The target is an acylphosphatase from the Patescibacteria group.

Target sequence: MVQQRLEATISGRVQMVMYRDFVQRYARKLGIAGWVQNNDDGTVTVVAVGDPETLKKFEFQLQKGSVGSRVDDVEASYSETKQAEKFYGFEIRF

Starting binder: NEEVEEAIELLKKLYLYKYNGDYKNFDALVDKMLANPELKVYHYFLNSGYGEYILEKFEEAVEKGEEDKFEVSEEEKEKIEEVLKEIAEKYLQ

In silico complex, binder last:
Amino acid sequence: MVQQRLEATISGRVQMVMYRDFVQRYARKLGIAGWVQNNDDGTVTVVAVGDPETLKKFEFQLQKGSVGSRVDDVEASYSETKQAEKFYGFEIRF
Amino acid sequence: NEEVEEAIELLKKLYLYKYNGDYKNFDALVDKMLANPELKVYHYFLNSGYGEYILEKFEEAVEKGEEDKFEVSEEEKEKIEEVLKEIAEKYLQ
């Protein structure tokens, strides 16, 4: 399967509610590489690389969120992978 | 055990508030849990793999209109207790 790159910005009550931990857990369960980071404006950014079907399952989980989160919107875009961009697992960036 | 029962009750409350779009009460309960050190163990549990398992069972019951029939087995309660203890040792000591 050809890999794709998902970049998403998640808004709502998504910081301080273990949302990044939730995202990392599901990414690792699905074999997805990339990262998740809190933004200064209260949103969360996710970058993930994986096969298209797995990324769609992952996006569903981004919309569901941790039980303590309230996800108001997921702005997602899919693109080709970037040759210079390599990930080793799925990490929370600070 | 009182801690196990509270974990289950909080799980059900948070899910139902969010499911019904009662975001005012949802946010208030989350704020209370984050501000109260005694409730922190439950916040971690609700965001754990086993907490998710129990949540999915409850979600299925609610979607079928069978939330009044939702039950947690004695084996599942023992596992919840184990997870709560692990969380307390890892995050709250």

All structures and outcomes below were computed, and none was confirmed by experiment.

## Trial 1: K18->I

The binder's K18, in helix 1, hydrogen-bonded to the backbone of the target's loop residues S66, V67 and S69. Replacing it with isoleucine was predicted to compromise binding severely, and the variant could not be placed reliably on the target. Lysine's amine can donate hydrogen bonds to several backbone carbonyls at once, so a short hydrocarbon side chain probably removed an anchor.

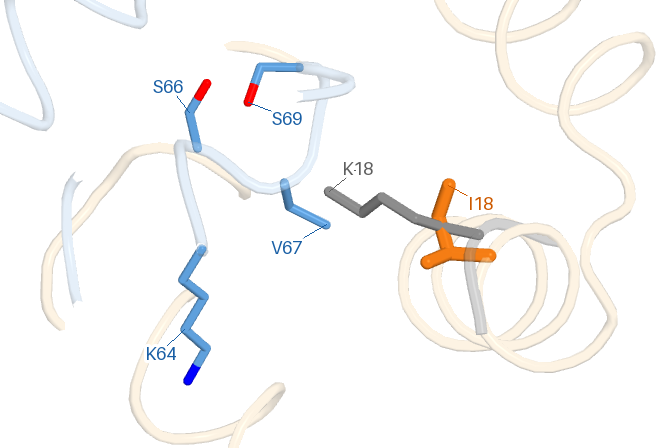
K18->I laid onto the earlier pose near target K64, S66, V67 and S69, with the old side chain gray, the new one orange and target residues blue. Throughout, dashed lines are the polar contacts of just the one model drawn; the description keeps to bonds found in a majority of the models.

## Trial 2: V30->Y

The binder's V30, in helix 2, rested against target R13 and G68. The computed consequence of V30->Y was a loss in binding. No dependable pose emerged, though the ring may have been too large for a space that valine fitted.

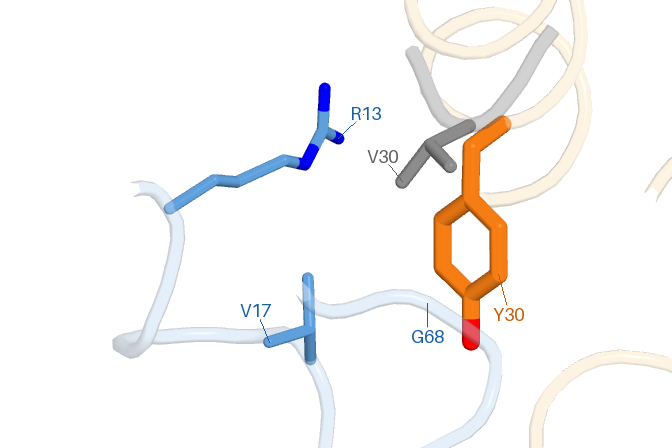
V30->Y with target R13, V17 and G68.

## Trial 3: F26->L + G49->A + E52->D

The binder's F26, in helix 2, lay against target G68 and S69. In helix 4, G49 grazed target R25, while E52 formed a salt bridge with R25 and both hydrogen-bonded to and packed against target Y26. The prediction for the three mutations was better binding, and they were carried forward.

L26 only brushed target V67, G68 and S69, A49 still grazed R25, and D52 kept just the salt bridge. Binder L14 and K18 now packed against V67 while L46 drew back, and K18 traded its backbone bond to V67 for one to K64. The loop may have seated better against helix 1, but no single mutation could be credited.

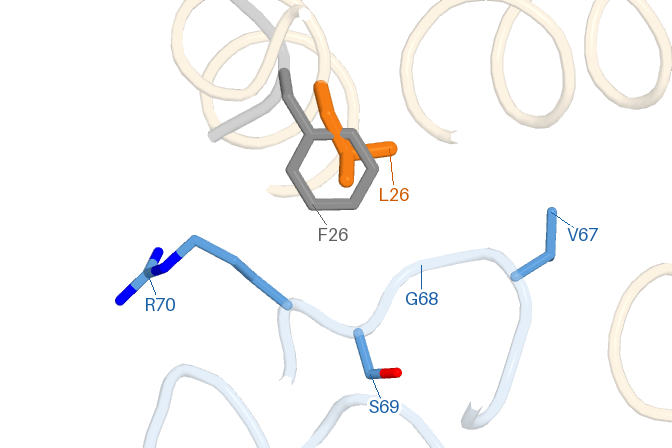
F26->L with target V67, G68, S69 and R70.

## Trial 4: H43->F

The binder's H43, in helix 3, leaned on target M18. Relative to the running best, phenylalanine seemed to favor the modelled complex, and it was kept. F43 reached target V17 and G68 as well as M18, although binder E56 lost a salt bridge to target K29. A larger, nonpolar ring probably suited this hydrophobic patch better than histidine did.

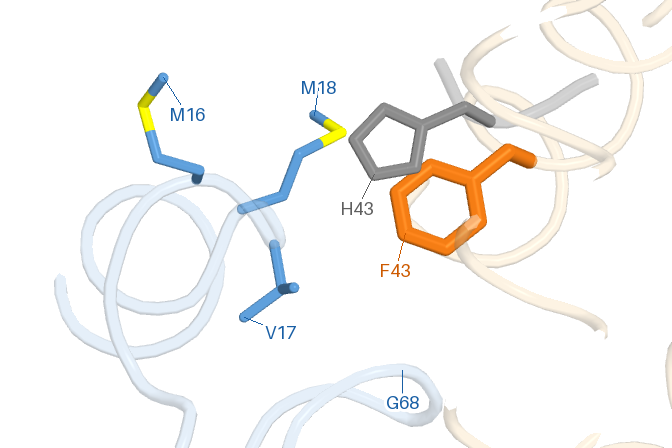
H43->F with target M16, V17, M18 and G68.

## Trial 5: K18->E + F43->S + L46->E

The binder's K18 bonded to the backbone of target K64, S66 and S69, made a further hydrogen bond to S69 and lay along V67. F43 covered target V17, M18 and G68, and L46, also in helix 3, skimmed V67. Carrying these mutations, the binder was expected to attach far less firmly, and no credible pose was found. Losing the amine, losing the ring and placing a charge beside valine could each have contributed.

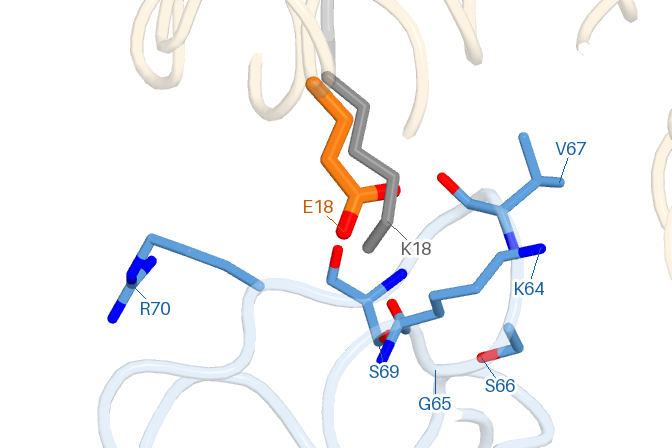
K18->E laid onto the earlier pose near the target loop from K64 to R70.

## Trial 6: K18->Y

This trial changed only the binder's K18, with its hydrogen bonds to the target's K64 to S69 stretch. With tyrosine there, predicted binding was badly compromised, and the pose was again uncertain. A hydroxyl on a rigid ring apparently could not stand in for a flexible, charged donor.

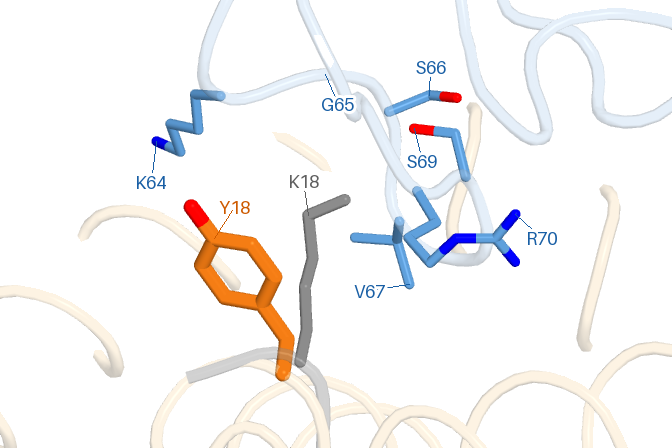
K18->Y near the target loop from K64 to R70.

## Trial 7: Y44->I + A49->E + D52->Q

The binder's Y44, in helix 3, packed against target M18, A49 grazed target R25, and D52 paired with R25 while resting on target Y26. The modelled result was a loss in binding. I44 hardly reached M18, Q52 only brushed target F22 and R25, and E49 formed no replacement salt bridge. Binder L14 also lost its packing on target V67. Thinner packing and the missing charge pair were both plausible causes.

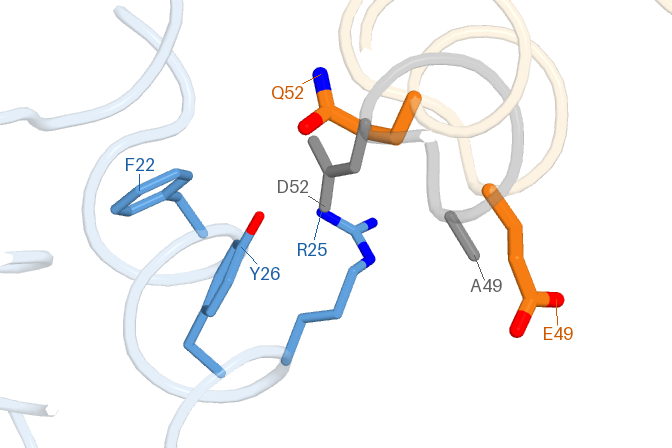
D52->Q + A49->E with target F22, R25 and Y26.

## Trial 8: S48->D

The binder's S48, in the loop between helices 3 and 4, lightly touched target R25. For aspartate, the prediction was worse binding. D48 made no lasting target contact despite the nearby arginine. Binder D52 gained a hydrogen bond to target Y26 and K18 lost one to target S69, changes that did not clearly explain the result.

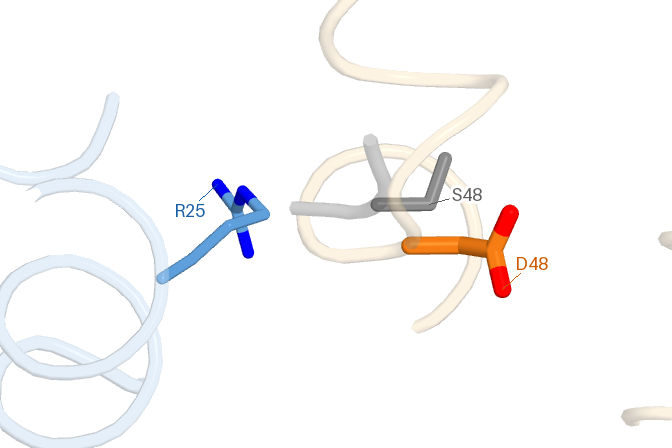
S48->D with target R25.

## Trial 9: L14->E

The binder's L14, in helix 1, packed against target V67. Compared with the running best, glutamate strongly disfavored the modelled complex. E14 still touched V67 and added a hydrogen bond to the target's G68 backbone, and binder N47 gained contacts with V67. However, K18 lost its V67 packing and a bond to S69, and F43 lost G68. Burying a carboxylate probably cost more than the new bonds repaid.

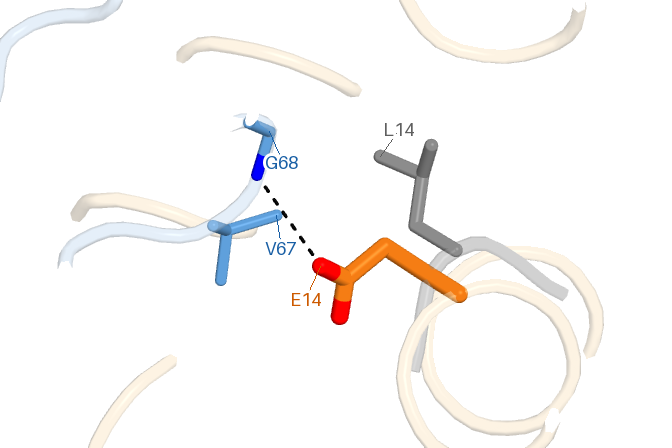
L14->E with target V67 and G68.

## Trial 10: L26->F

The binder's L26 made glancing contact with target V67, G68 and S69. With phenylalanine restored, the binder was expected to attach about as firmly, so leucine stayed. F26 packed against target G68, S69 and R70, but binder L14 lost its packing on V67 and K18's hydrogen bonds were rearranged. These changes may have cancelled out, and the result suggested that F26->L alone did not account for the gain in trial 3.

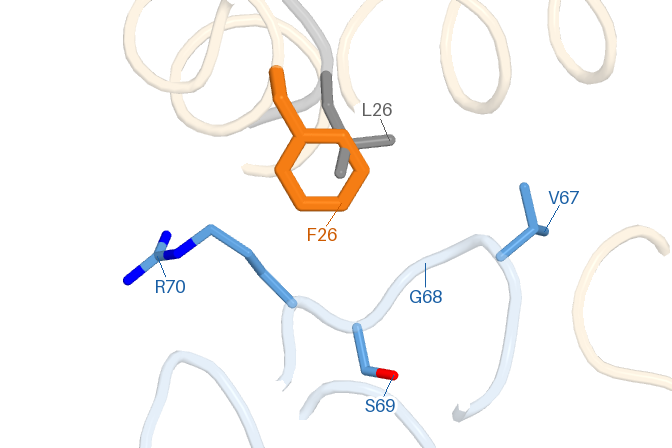
L26->F with target V67, G68, S69 and R70.

## Trial 11: D27->N

The binder's D27, in helix 2, formed salt bridges with target R13 and R70 and a backbone hydrogen bond to R13. Asparagine was predicted to compromise binding. N27 scarcely touched either arginine, and binder F43 slipped off target G68. Since the two side chains are nearly the same size, the negative charge was probably what mattered.

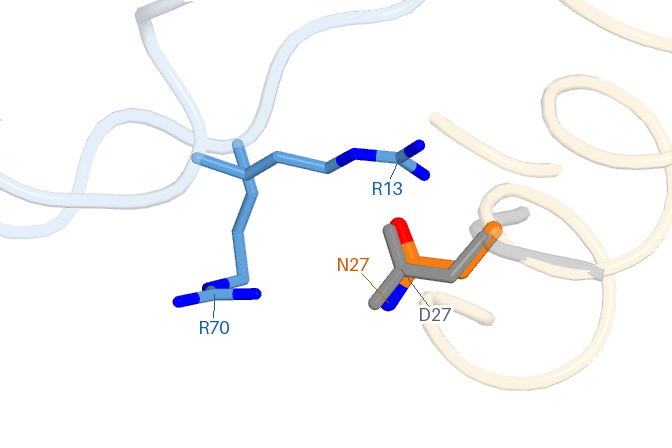
D27->N with target R13 and R70.

## Trial 12: F43->M

The binder's F43 spanned target V17, M18 and G68. Methionine brought a loss in computed binding. M43 held only V17, suggesting that the patch needed the breadth of a ring as well as nonpolar character.

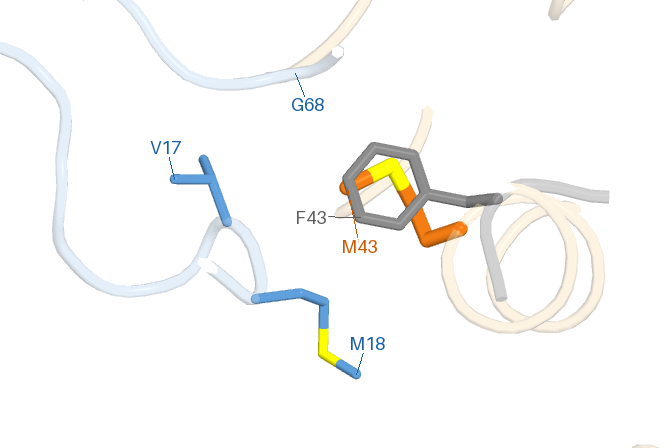
F43->M with target V17, M18 and G68.

## Trial 13: L46->A

The binder's L46 only skimmed target V67. The prediction for alanine was better binding, and this variant became the running best. A46 touched V67 just as lightly, but binder L26 now packed against target G68. Trimming the side chain may have let the target loop settle closer, although the contacts offered little evidence.

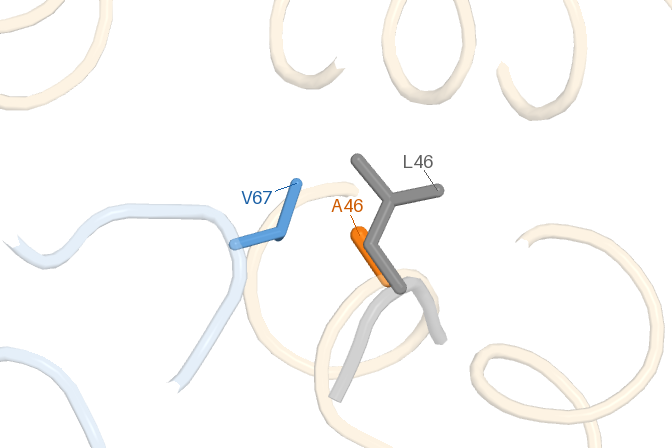
L46->A with target V67.

## Trial 14: N47->D + A49->Y + L55->I

The binder's N47, in helix 3, packed against target M18 and made a backbone hydrogen bond to target R25. A49 grazed R25, and L55, in helix 4, lay against target V67. Relative to the running best, the combination appeared to disfavor the predicted complex. D47 and I55 kept those contacts, Y49 packed against target R25 and K29, and binder D52 gained a salt bridge to K29. The contacts did not explain the decline.

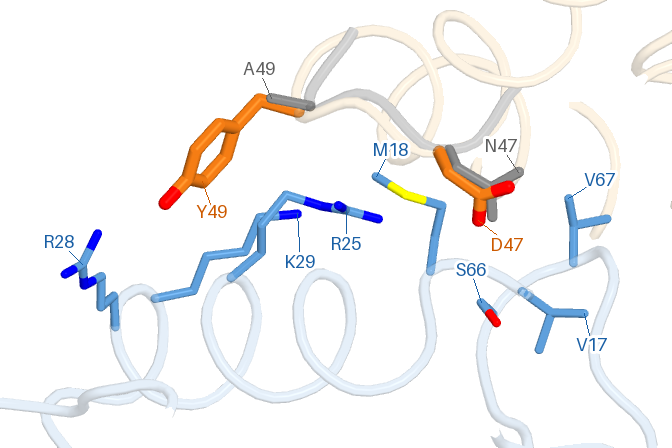
N47->D + A49->Y with target residues including M18, R25, K29 and V67.

## Trial 15: Y15->W + K18->Q + S48->A

The binder's Y15, in helix 1, brushed target V67, K18 held the surrounding loop, and S48 grazed target R25. With these mutations, the binder was expected to attach less firmly. W15 remained marginal, A48 had no stable contact, and Q18 kept only the backbone bonds to target S66 and S69. Binder N47 gained contacts with V67, while E56 lost a hydrogen bond to target Y26. Glutamine's flexible donor may have partly replaced lysine, since a pose survived, but its effect was not isolated.

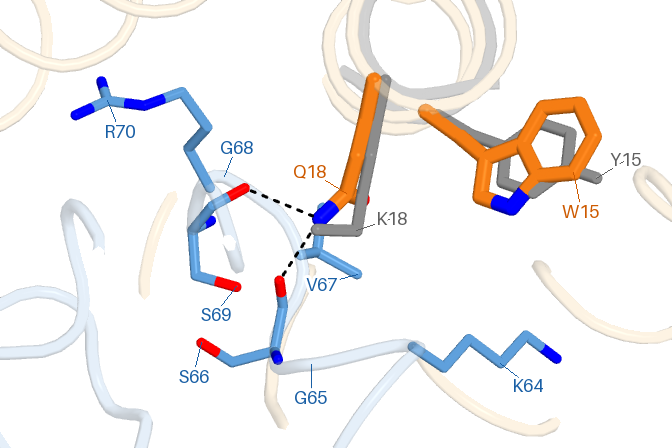
K18->Q + Y15->W with the target loop from K64 to R70.

## Trial 16: D27->T + D52->M + E59->D

Three binder acids formed salt bridges with the target: D27 with R13 and R70, D52 with R25, and E59, in helix 4, with K64. Mutating them together was predicted to compromise binding. T27 hardly touched its arginines, the shorter D59 lost steady contact, and M52 packed against target F22, R25 and Y26. The added packing apparently did not make up for the lost charge pairs.

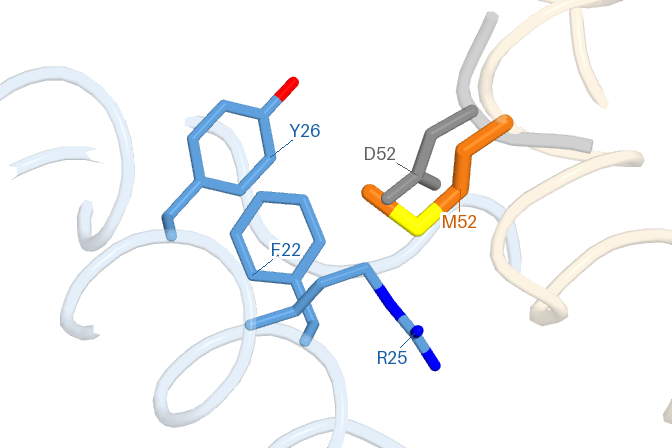
D52->M with target F22, R25 and Y26.

## The final design

The best design came from trial 13 and carried F26->L + H43->F + L46->A + G49->A + E52->D. Its interface was modelled with confidence, and its predicted binding was far better than that of the start.

Final binder: NEEVEEAIELLKKLYLYKYNGDYKNLDALVDKMLANPELKVYFYFANSAYGDYILEKFEEAVEKGEEDKFEVSEEEKEKIEEVLKEIAEKYLQ

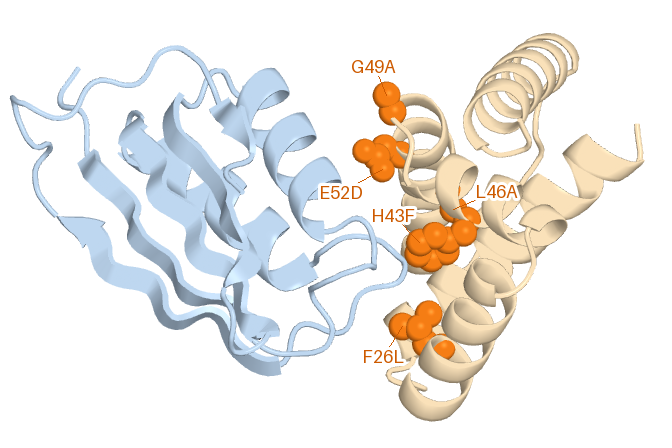
The final complex, with the target pale blue, the binder pale orange and side chains that differ from the start as orange spheres.

## What the target wants

The predictions favored a binder built around the target's K64 to R70 loop, with lysine at binder position 18 bonding to its backbone. They favored nonpolar side chains beside target V67 and G68: leucine at 14, compact valine at 30, alanine at 46, and leucine or phenylalanine at 26. The target's V17 and M18 were best covered by phenylalanine at binder position 43. Binder Y23, Y44, N47 and L55 supplied further packing, though none was tested alone.

The target's basic residues were met by acids. The clearest case was binder D27 between target R13 and R70. The final model also paired binder D31 with R13, D52 with R25, E56 with K29 and E59 with K64.

The predictions argued against replacing binder K18, putting an acid at 14 or 48, a bulky ring at 30, or neutralizing D27. Extra contacts alone were no guarantee of better predicted binding.